# Side-chain swaps in a nanobody against a YtzH-like protein

The surface this nanobody covers on its target, a YtzH-like protein, is built mostly from helices and a connecting loop. It mixes aromatic and aliphatic side chains with acidic and basic ones.

Target sequence: MIMMNEKEKETYDDLMKSFKNAVSIEESRYYFGEIQMYLDNLQSTDELPITKPQLEEYQQLRKDLVDSTSKKEVRYYEDQIHEWLNKIHRLS

Starting nanobody: QLQLVESGGGLVQAGGSMRLSCAASGSISNLYMGWHRQAPGKQRELVAAINLVDTSYDDSVKGRFTISRDNTKNTVYLQMNSLKVEDTAVYYCARIGLFTLGPSYWGQGTQVTVSS

Co-folded model of the target and the binder:
């Protein structure tokens, strides 16, 4: 579970909206990168924000994205990662 | 902010051993930590990583290098055995982001030179 104060949540929600609404794969990957960096910065000072099974699920999705060989596969795994990110935020 | 200081590098003959240390300015018990290296003219590459209970290694160092940590000393170690000339590089300690799965908060690095 990722804990965010009100200001942090606003920033995160804006990034997630931009990621969802991206009009190109390049734009989508840019915002995904920004989200990842933002989450890394939030968790750097406290206890692990997610369970080990949740982390393993994320790592597998990221590996599947990296191993993707078609635009269809890339979009599929980016959508799965977006849904995963919504789950960890909603659980907080 | 987390600060990392590498030490323990130097000159060693091929076949020799060396232990690198990475002192952190704060707790590392819940952090994903890694050792990276950069050989001349090459990109920085992950060599070994350690998180909660798991370790992982690049294939080129498996069986020769061991990553470990002492959470009471906020220190990560890299034990390097059976060193090869190809292991010559600047070695960097880094925190690895849980989400980016990439390094952040680099140390200054420590030079390891393996002579034949």
């Amino acid at each position: 579970m990722i804990m965010m104060n009100e200001k942090e949540k606003e920033t995160y929600d804006d990034l997630m909206k931009s990621f969802k609404n991206a009009v190109s794969i390049e734009e989508s990957r840019y915002y995904f990168g920004e989200i990842q960096m933002y989450l890394d910065n939030l968790q750097s000072t406290d206890e692990l924000p997610i369970t080990k099974p949740q982390l393993e699920e994320y790592q597998q999705l990221r590996k599947d994205l990296v191993d993707s060989t078609s635009k269809k596969e890339v979009r599929y795994y980016e959508d799965q990662i977006h849904e995963w990110l919504n789950k960890i935020h909603r659980l907080s | 902010q987390l600060q990392l200081v590498e030490s323990g590098g130097g000159l060693v003959q091929a076949g020799g051993s060396m232990r690198l240390s990475c002192a952190a300015s704060g707790s590392i018990s819940n952090l994903y930590m890694g050792w990276h290296r950069q050989a001349p003219g090459k990109q920085r590459e992950l060599v070994a990583a350690i998180n909660l209970v798991d370790t992982s290694y690049d294939d080129s160092v498996k069986g020769r290098f061991t990553i470990s940590r002492d959470n009471t000393k906020n220190t990560v170690y890299l034990q390097m055995n059976s060193l090869k000339v190809e292991d010559t590089a600047v070695y960097y300690c880094a925190r690895i982001g849980l989400f980016t799965l990439g390094p952040s908060y680099w140390g200054q690095g420590t030079q390891v030179t393996v002579s034949s």

Nothing here is measured in a lab: every structure and every effect is a computed prediction. Residues are numbered sequentially along each chain, not by an antibody numbering scheme.

In the starting design, the binder's CDR3 loop makes most of the contacts, through R95 and the stretch from L98 to L101, around the target's D40, Y58 and R62. In CDR2, D54 forms a salt bridge with the target's K52. Each variant makes one swap in the baseline, meaning the best design so far, and is compared with it.

## N51Y

With N51Y, the binder is predicted to grip the target better. The asparagine at this CDR2 position has no steady partner. Tyrosine reaches farther, resting against the target's L55 and hydrogen bonding to the backbone of its I50.

Nearby, the binder's L52 and D54 settle against the target's P49 and K52 respectively, while its L98 loses touch with the target's L48. The gain probably comes from giving an idle position both a nonpolar contact and a polar anchor. N51Y joins the baseline.

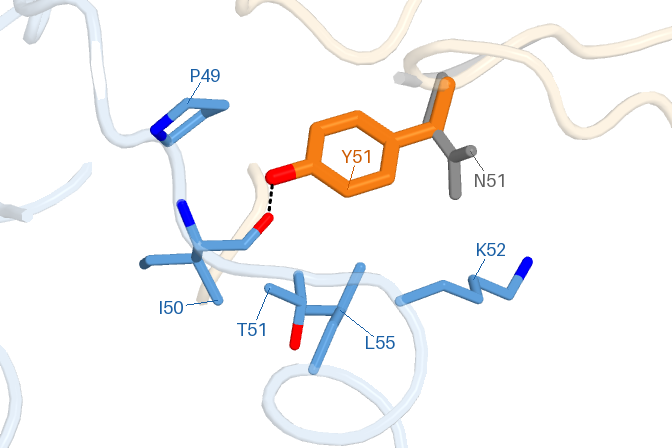
N51Y, with the old binder laid onto the new pose, showing the old side chain in gray, the new one in orange and target residues P49, I50, T51, K52 and L55 in blue. Dashes in these pictures mark polar contacts in a single prediction; the text counts only contacts that most of the models share.

## L98R

What L98R does, basically, is reduce predicted binding. This CDR3 leucine lies against the target's L55. Arginine keeps the backbone hydrogen bond to the target's D40 but leaves L55, instead touching I50 and bonding to the backbone of T45 and L48 in the target's loop.

Other polar contacts appear, including a salt bridge from the binder's R95 to the target's D46, while the binder's F99 loses its backbone bond to the target's R62. New polar contacts must pay for the water they displace, and these apparently do not make up for what is lost. The baseline keeps L98.

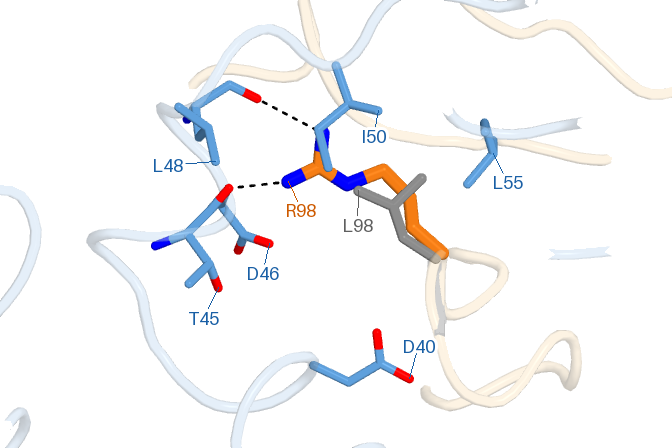
L98R beside target residues D40, T45, D46, L48, I50 and L55.

## D54G

With D54G installed, the nanobody is expected to be a far inferior binder. In the baseline, this CDR2 aspartate sits against the target's K52, placing a negative charge beside a positive one. The variant yields no reliable model of the complex, so its contacts cannot be read. Glycine removes the charge and loosens the backbone, and either could matter. D54 stays.

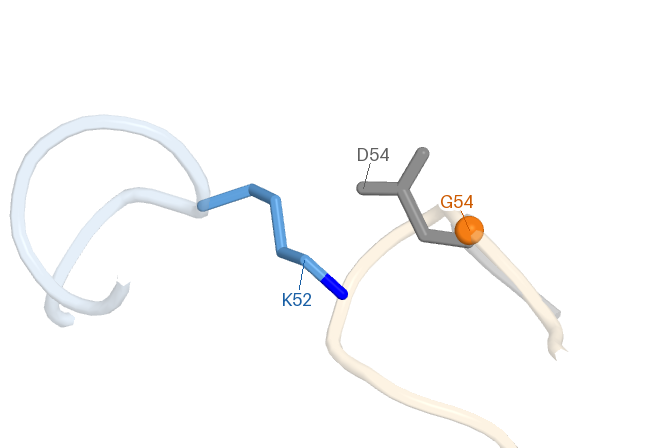
D54G near the target's K52, with the variant laid onto the earlier design's pose.

## L98Y

The L98Y variant is predicted to bind the target worse. Tyrosine preserves the backbone bond to the target's D40, but its side chain meets the target's P49 in place of L55. The binder's R95 also loses its hydrogen bond to D40, and its T100 no longer fits snugly against that residue.

A salt bridge between the binder's D54 and the target's K52 does not rescue the variant. Arginine and tyrosine both give up the L55 contact, which suggests that a compact aliphatic side chain fits position 98 better than a larger one. Leucine is retained.

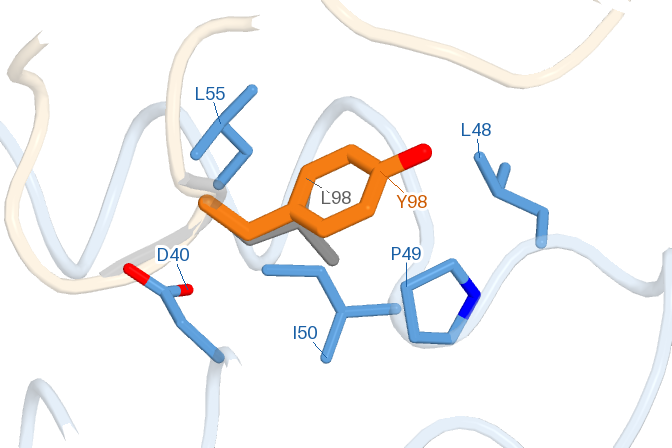
L98Y among target residues D40, L48, P49, I50 and L55.

## L101G

With L101G, the modelled association with the target seems to hold. This CDR3 leucine leans on the target's Q59 and R62, whereas glycine only grazes R62. The backbone bond from the binder's F99 to the target's Y58 also drops out.

Leucine may gain little from lying against such flexible, polar side chains, so a visible contact is not always a valuable one. With no improvement to carry forward, the baseline keeps L101.

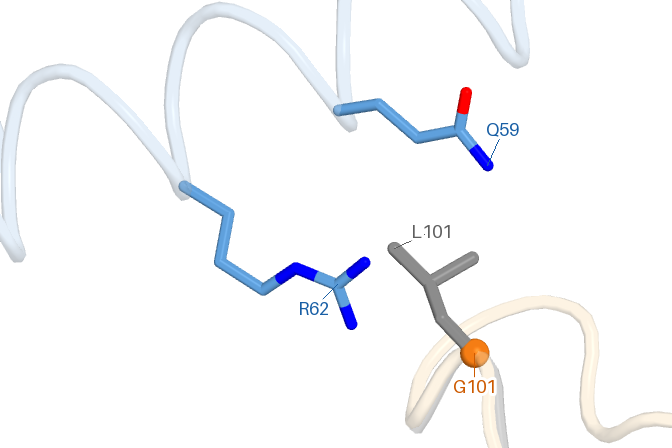
L101G next to target residues Q59 and R62.

## R95L

The calculations indicate that R95L is roughly neutral toward complex formation. The CDR3 arginine donates a hydrogen bond to the backbone of the target's D40, while leucine finds no lasting contact. Elsewhere, the binder's Y51 gains a contact with the target's I50, and its F99 loses one with D40.

The arginine's bond and positive charge therefore look dispensable, at least when leucine takes its place. The swap is not adopted.

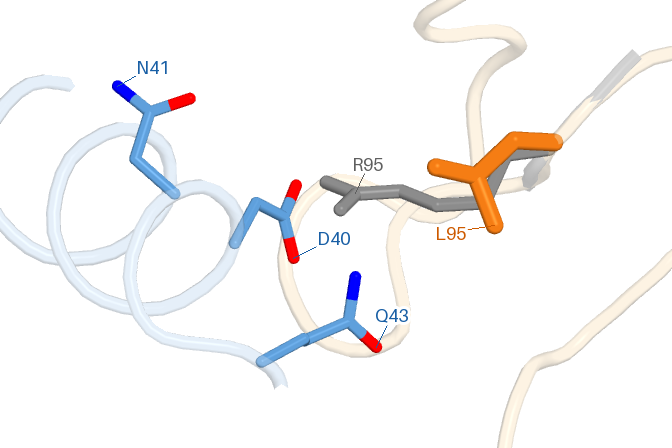
R95L with target residues D40, N41 and Q43.

## F99H

With F99H, the binder's predicted grip on the target is far worse. In the baseline, this CDR3 phenylalanine nestles in a largely hydrophobic pocket that includes the target's I2, L39, I50, Y58, W84 and I88. Its backbone hydrogen bonds to the target's D40, Y58 and R62.

Histidine abandons that pocket, bonding to D40 and touching the target's Q43. The binder shifts position, and its T100 loses a backbone bond to R62. The smaller, more polar ring seems unable to replace a hydrophobic anchor that holds the loop in place. F99 stays.

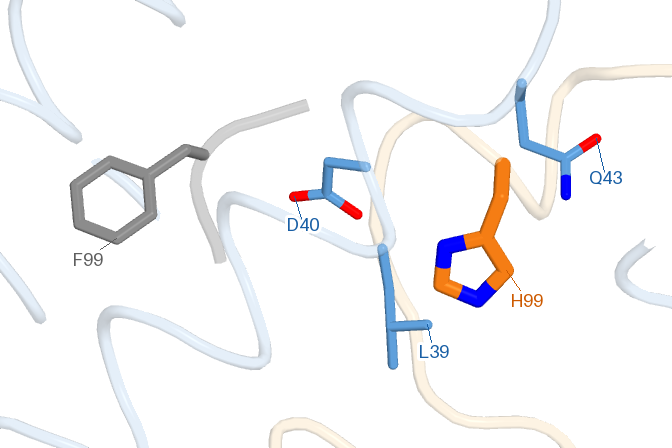
F99H with target residues L39, D40 and Q43, the old binder laid onto the new pose.

## T100R

What T100R does is sharply reduce predicted binding. This CDR3 threonine fits against Q36, M37 and D40 on a target helix. It hydrogen bonds to D40 through both side chain and backbone, and to the target's R62 through its backbone.

No trustworthy bound arrangement emerges for the variant. Although arginine might look like a good partner for the acidic D40, it is plausibly too long for a space that suits a short hydroxyl-bearing residue. The baseline keeps T100.

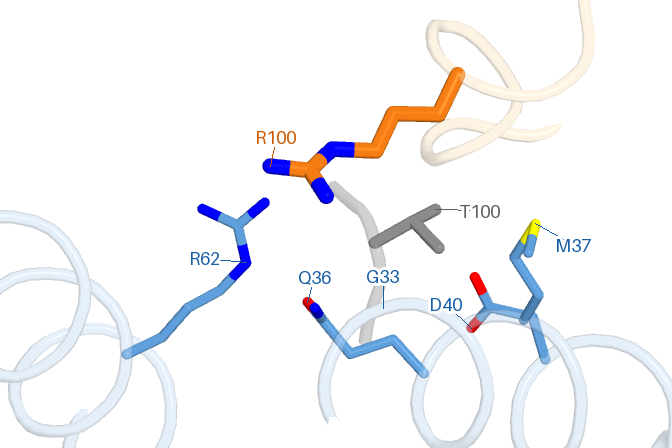
T100R near target residues G33, Q36, M37, D40 and R62, with the variant laid onto the earlier design's pose.

## F99Y

With F99Y installed, the nanobody is expected to be an equivalent binder. Tyrosine stays in the pocket, against the target's Q36, L39, D40, Y58 and W84, and adds a hydrogen bond to its H89. The binder's R95 also gains a bond to the target's Q43.

In exchange, position 99 loses contact with the target's I2, I50 and I88, along with the backbone bond to R62. Gains and losses appear to cancel, and the baseline keeps phenylalanine.

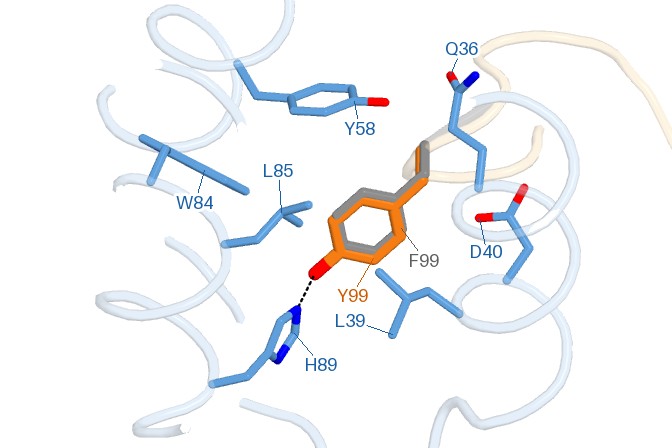
F99Y among target residues Q36, L39, D40, Y58, W84, L85 and H89.

## D54Y

The D54Y variant binds the target far worse, according to the prediction. Tyrosine still lies against the target's K52, as aspartate does. The binder's F99 loses its contact with the target's I50 and its backbone bond to R62, while the binder's Y51 picks up a contact with I50.

These modest changes hardly explain so large a drop. Since glycine and tyrosine both fare badly, a reasonable inference is that a small, negatively charged side chain matters next to K52. D54 is retained.

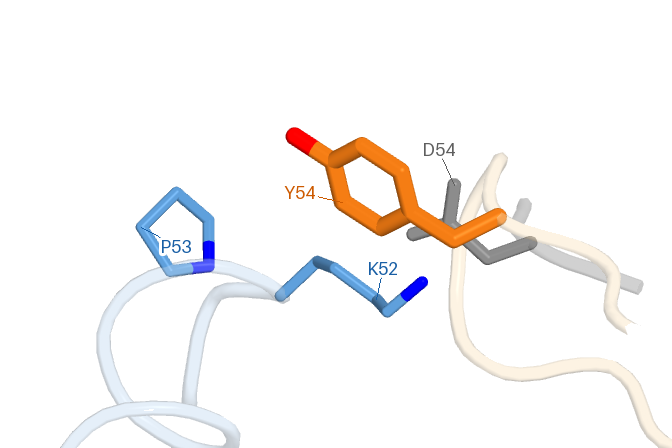
D54Y beside target residues K52 and P53.

## L52G

With L52G, the modelled association with the target seems to improve. The CDR2 leucine rests on the target's P49, whereas glycine only brushes its L48.

The new contacts appear in CDR1. The binder's N30 meets the target's E47, and its Y32 lies against the target's L55 and hydrogen bonds to Q59. In CDR3, F99 loses a contact with the target's D40. Removing bulk, or freeing the backbone, may let the neighboring CDR1 loop settle onto the surface. The baseline is now N51Y/L52G.

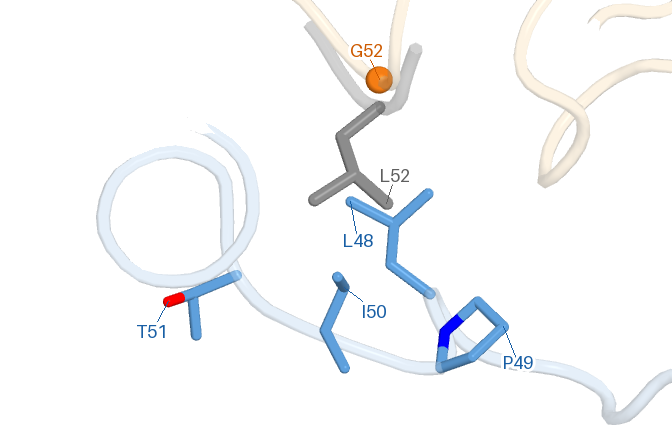
L52G alongside target residues L48, P49, I50 and T51.

## Y51F

The calculations indicate that Y51F disfavors complex formation. Phenylalanine touches the same target residues as tyrosine: L48, I50, K52 and L55. What disappears is the hydroxyl, and with it the hydrogen bond to the backbone of I50.

This is an unusually clean comparison, and it suggests that the bond contributes beyond what the ring alone provides. Y51 stays.

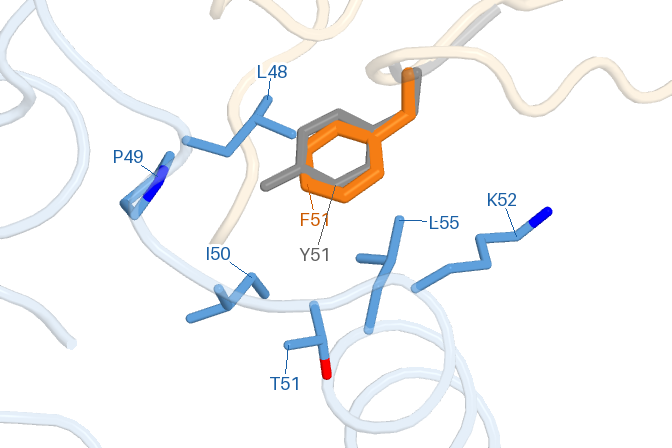
Y51F with target residues L48, P49, I50, T51, K52 and L55.

## L101G again

With L101G in the current baseline, the binder is predicted to grip the target about the same. Leucine here touches the target's Y58 as well as Q59 and R62, and glycine keeps only a glancing contact with R62. The same result in two backgrounds strengthens the inference that this side chain adds little. The baseline is unchanged.

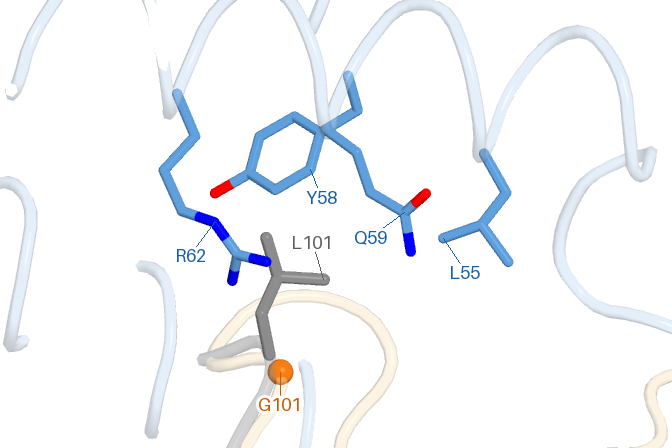
L101G near target residues L55, Y58, Q59 and R62.

## F99Y again

What F99Y does here, basically, is leave predicted binding as it was. Tyrosine keeps the backbone bonds to the target's D40, Y58 and R62, and again bonds to its H89. It retains most of the pocket, gaining contact with the target's D40 while losing I50 and I88. The pocket appears to accept the hydroxyl without rewarding it, so F99 remains.

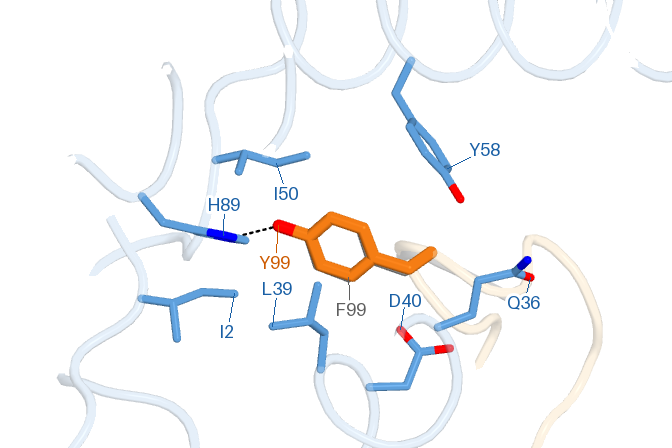
F99Y among target residues I2, Q36, L39, D40, I50, Y58 and H89.

## R95D

With R95D installed, the nanobody is expected to be a much poorer binder. The baseline's arginine hydrogen bonds to the backbone of the target's D40, while the variant cannot be placed on the target with any certainty.

Losing that bond is unlikely to be the whole explanation, since leucine gives it up at no evident cost in an earlier baseline. More plausibly, aspartate brings a negative charge too close to the target's acidic D40. The baseline keeps R95.

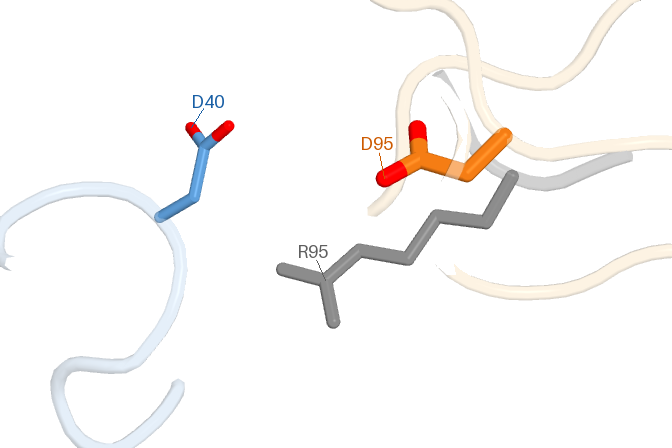
R95D near the target's D40, with the variant laid onto the earlier design's pose.

## G102T

The G102T variant is predicted to bind the target better. Neither glycine nor threonine at this CDR3 position makes a persistent contact with the target, so the contacts do not explain the result. One possibility is that the branched threonine restricts the backbone and steadies the binding residues just before it. G102T is carried forward.

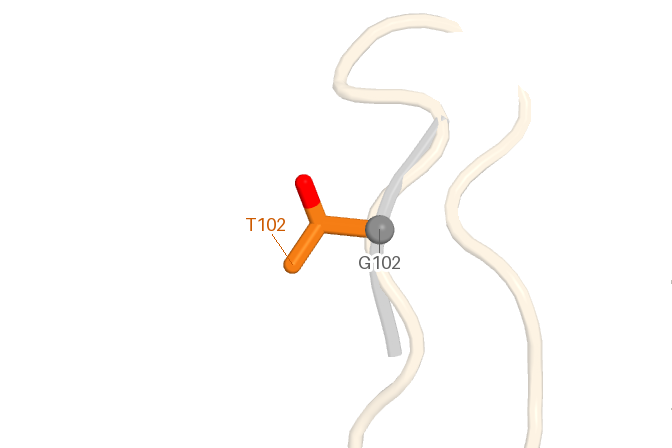
G102T, with no target residue close enough to be drawn.

## The final design

The best design in the series is N51Y/L52G/G102T. It is predicted to bind far better than the starting nanobody, and its interface is modelled with confidence.

Final nanobody: QLQLVESGGGLVQAGGSMRLSCAASGSISNLYMGWHRQAPGKQRELVAAIYGVDTSYDDSVKGRFTISRDNTKNTVYLQMNSLKVEDTAVYYCARIGLFTLTPSYWGQGTQVTVSS

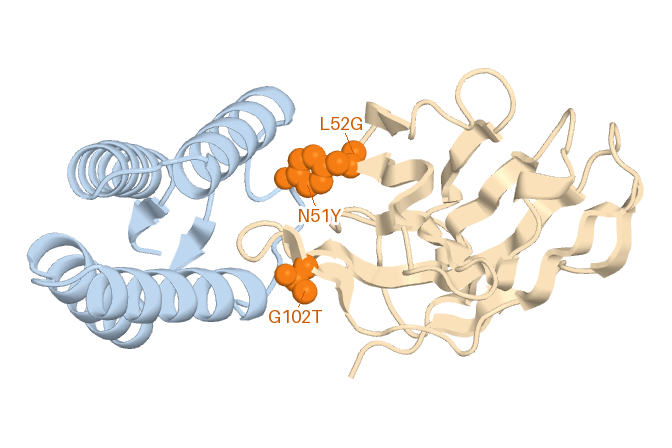
The whole final complex, with the target in pale blue, the binder in pale orange and the N51Y/L52G/G102T swaps as orange spheres.

## What this target wants from a binder

The predictions favor an interface centered on binder positions 98 to 100. Position 99 needs a large aromatic ring, phenylalanine or tyrosine, in the pocket around the target's L39, Y58 and W84. On either side, they favor leucine at 98 against the target's L55, and the short threonine at 100 bonding to its D40.

In CDR2, they favor tyrosine at 51, with its hydroxyl reaching the backbone of the target's I50, and aspartate at 54 beside the target's K52. Glycine does better than leucine at 52, perhaps by letting CDR1 join the interface. Back in CDR3, threonine does better than glycine at 102 without any steady contact, while 101 tolerates glycine and 95 tolerates leucine.

The swaps the predictions penalize most are histidine at 99, arginine at 100, aspartate at 95, and glycine or tyrosine at 54. They also argue against arginine or tyrosine at 98, and against removing the hydroxyl at 51.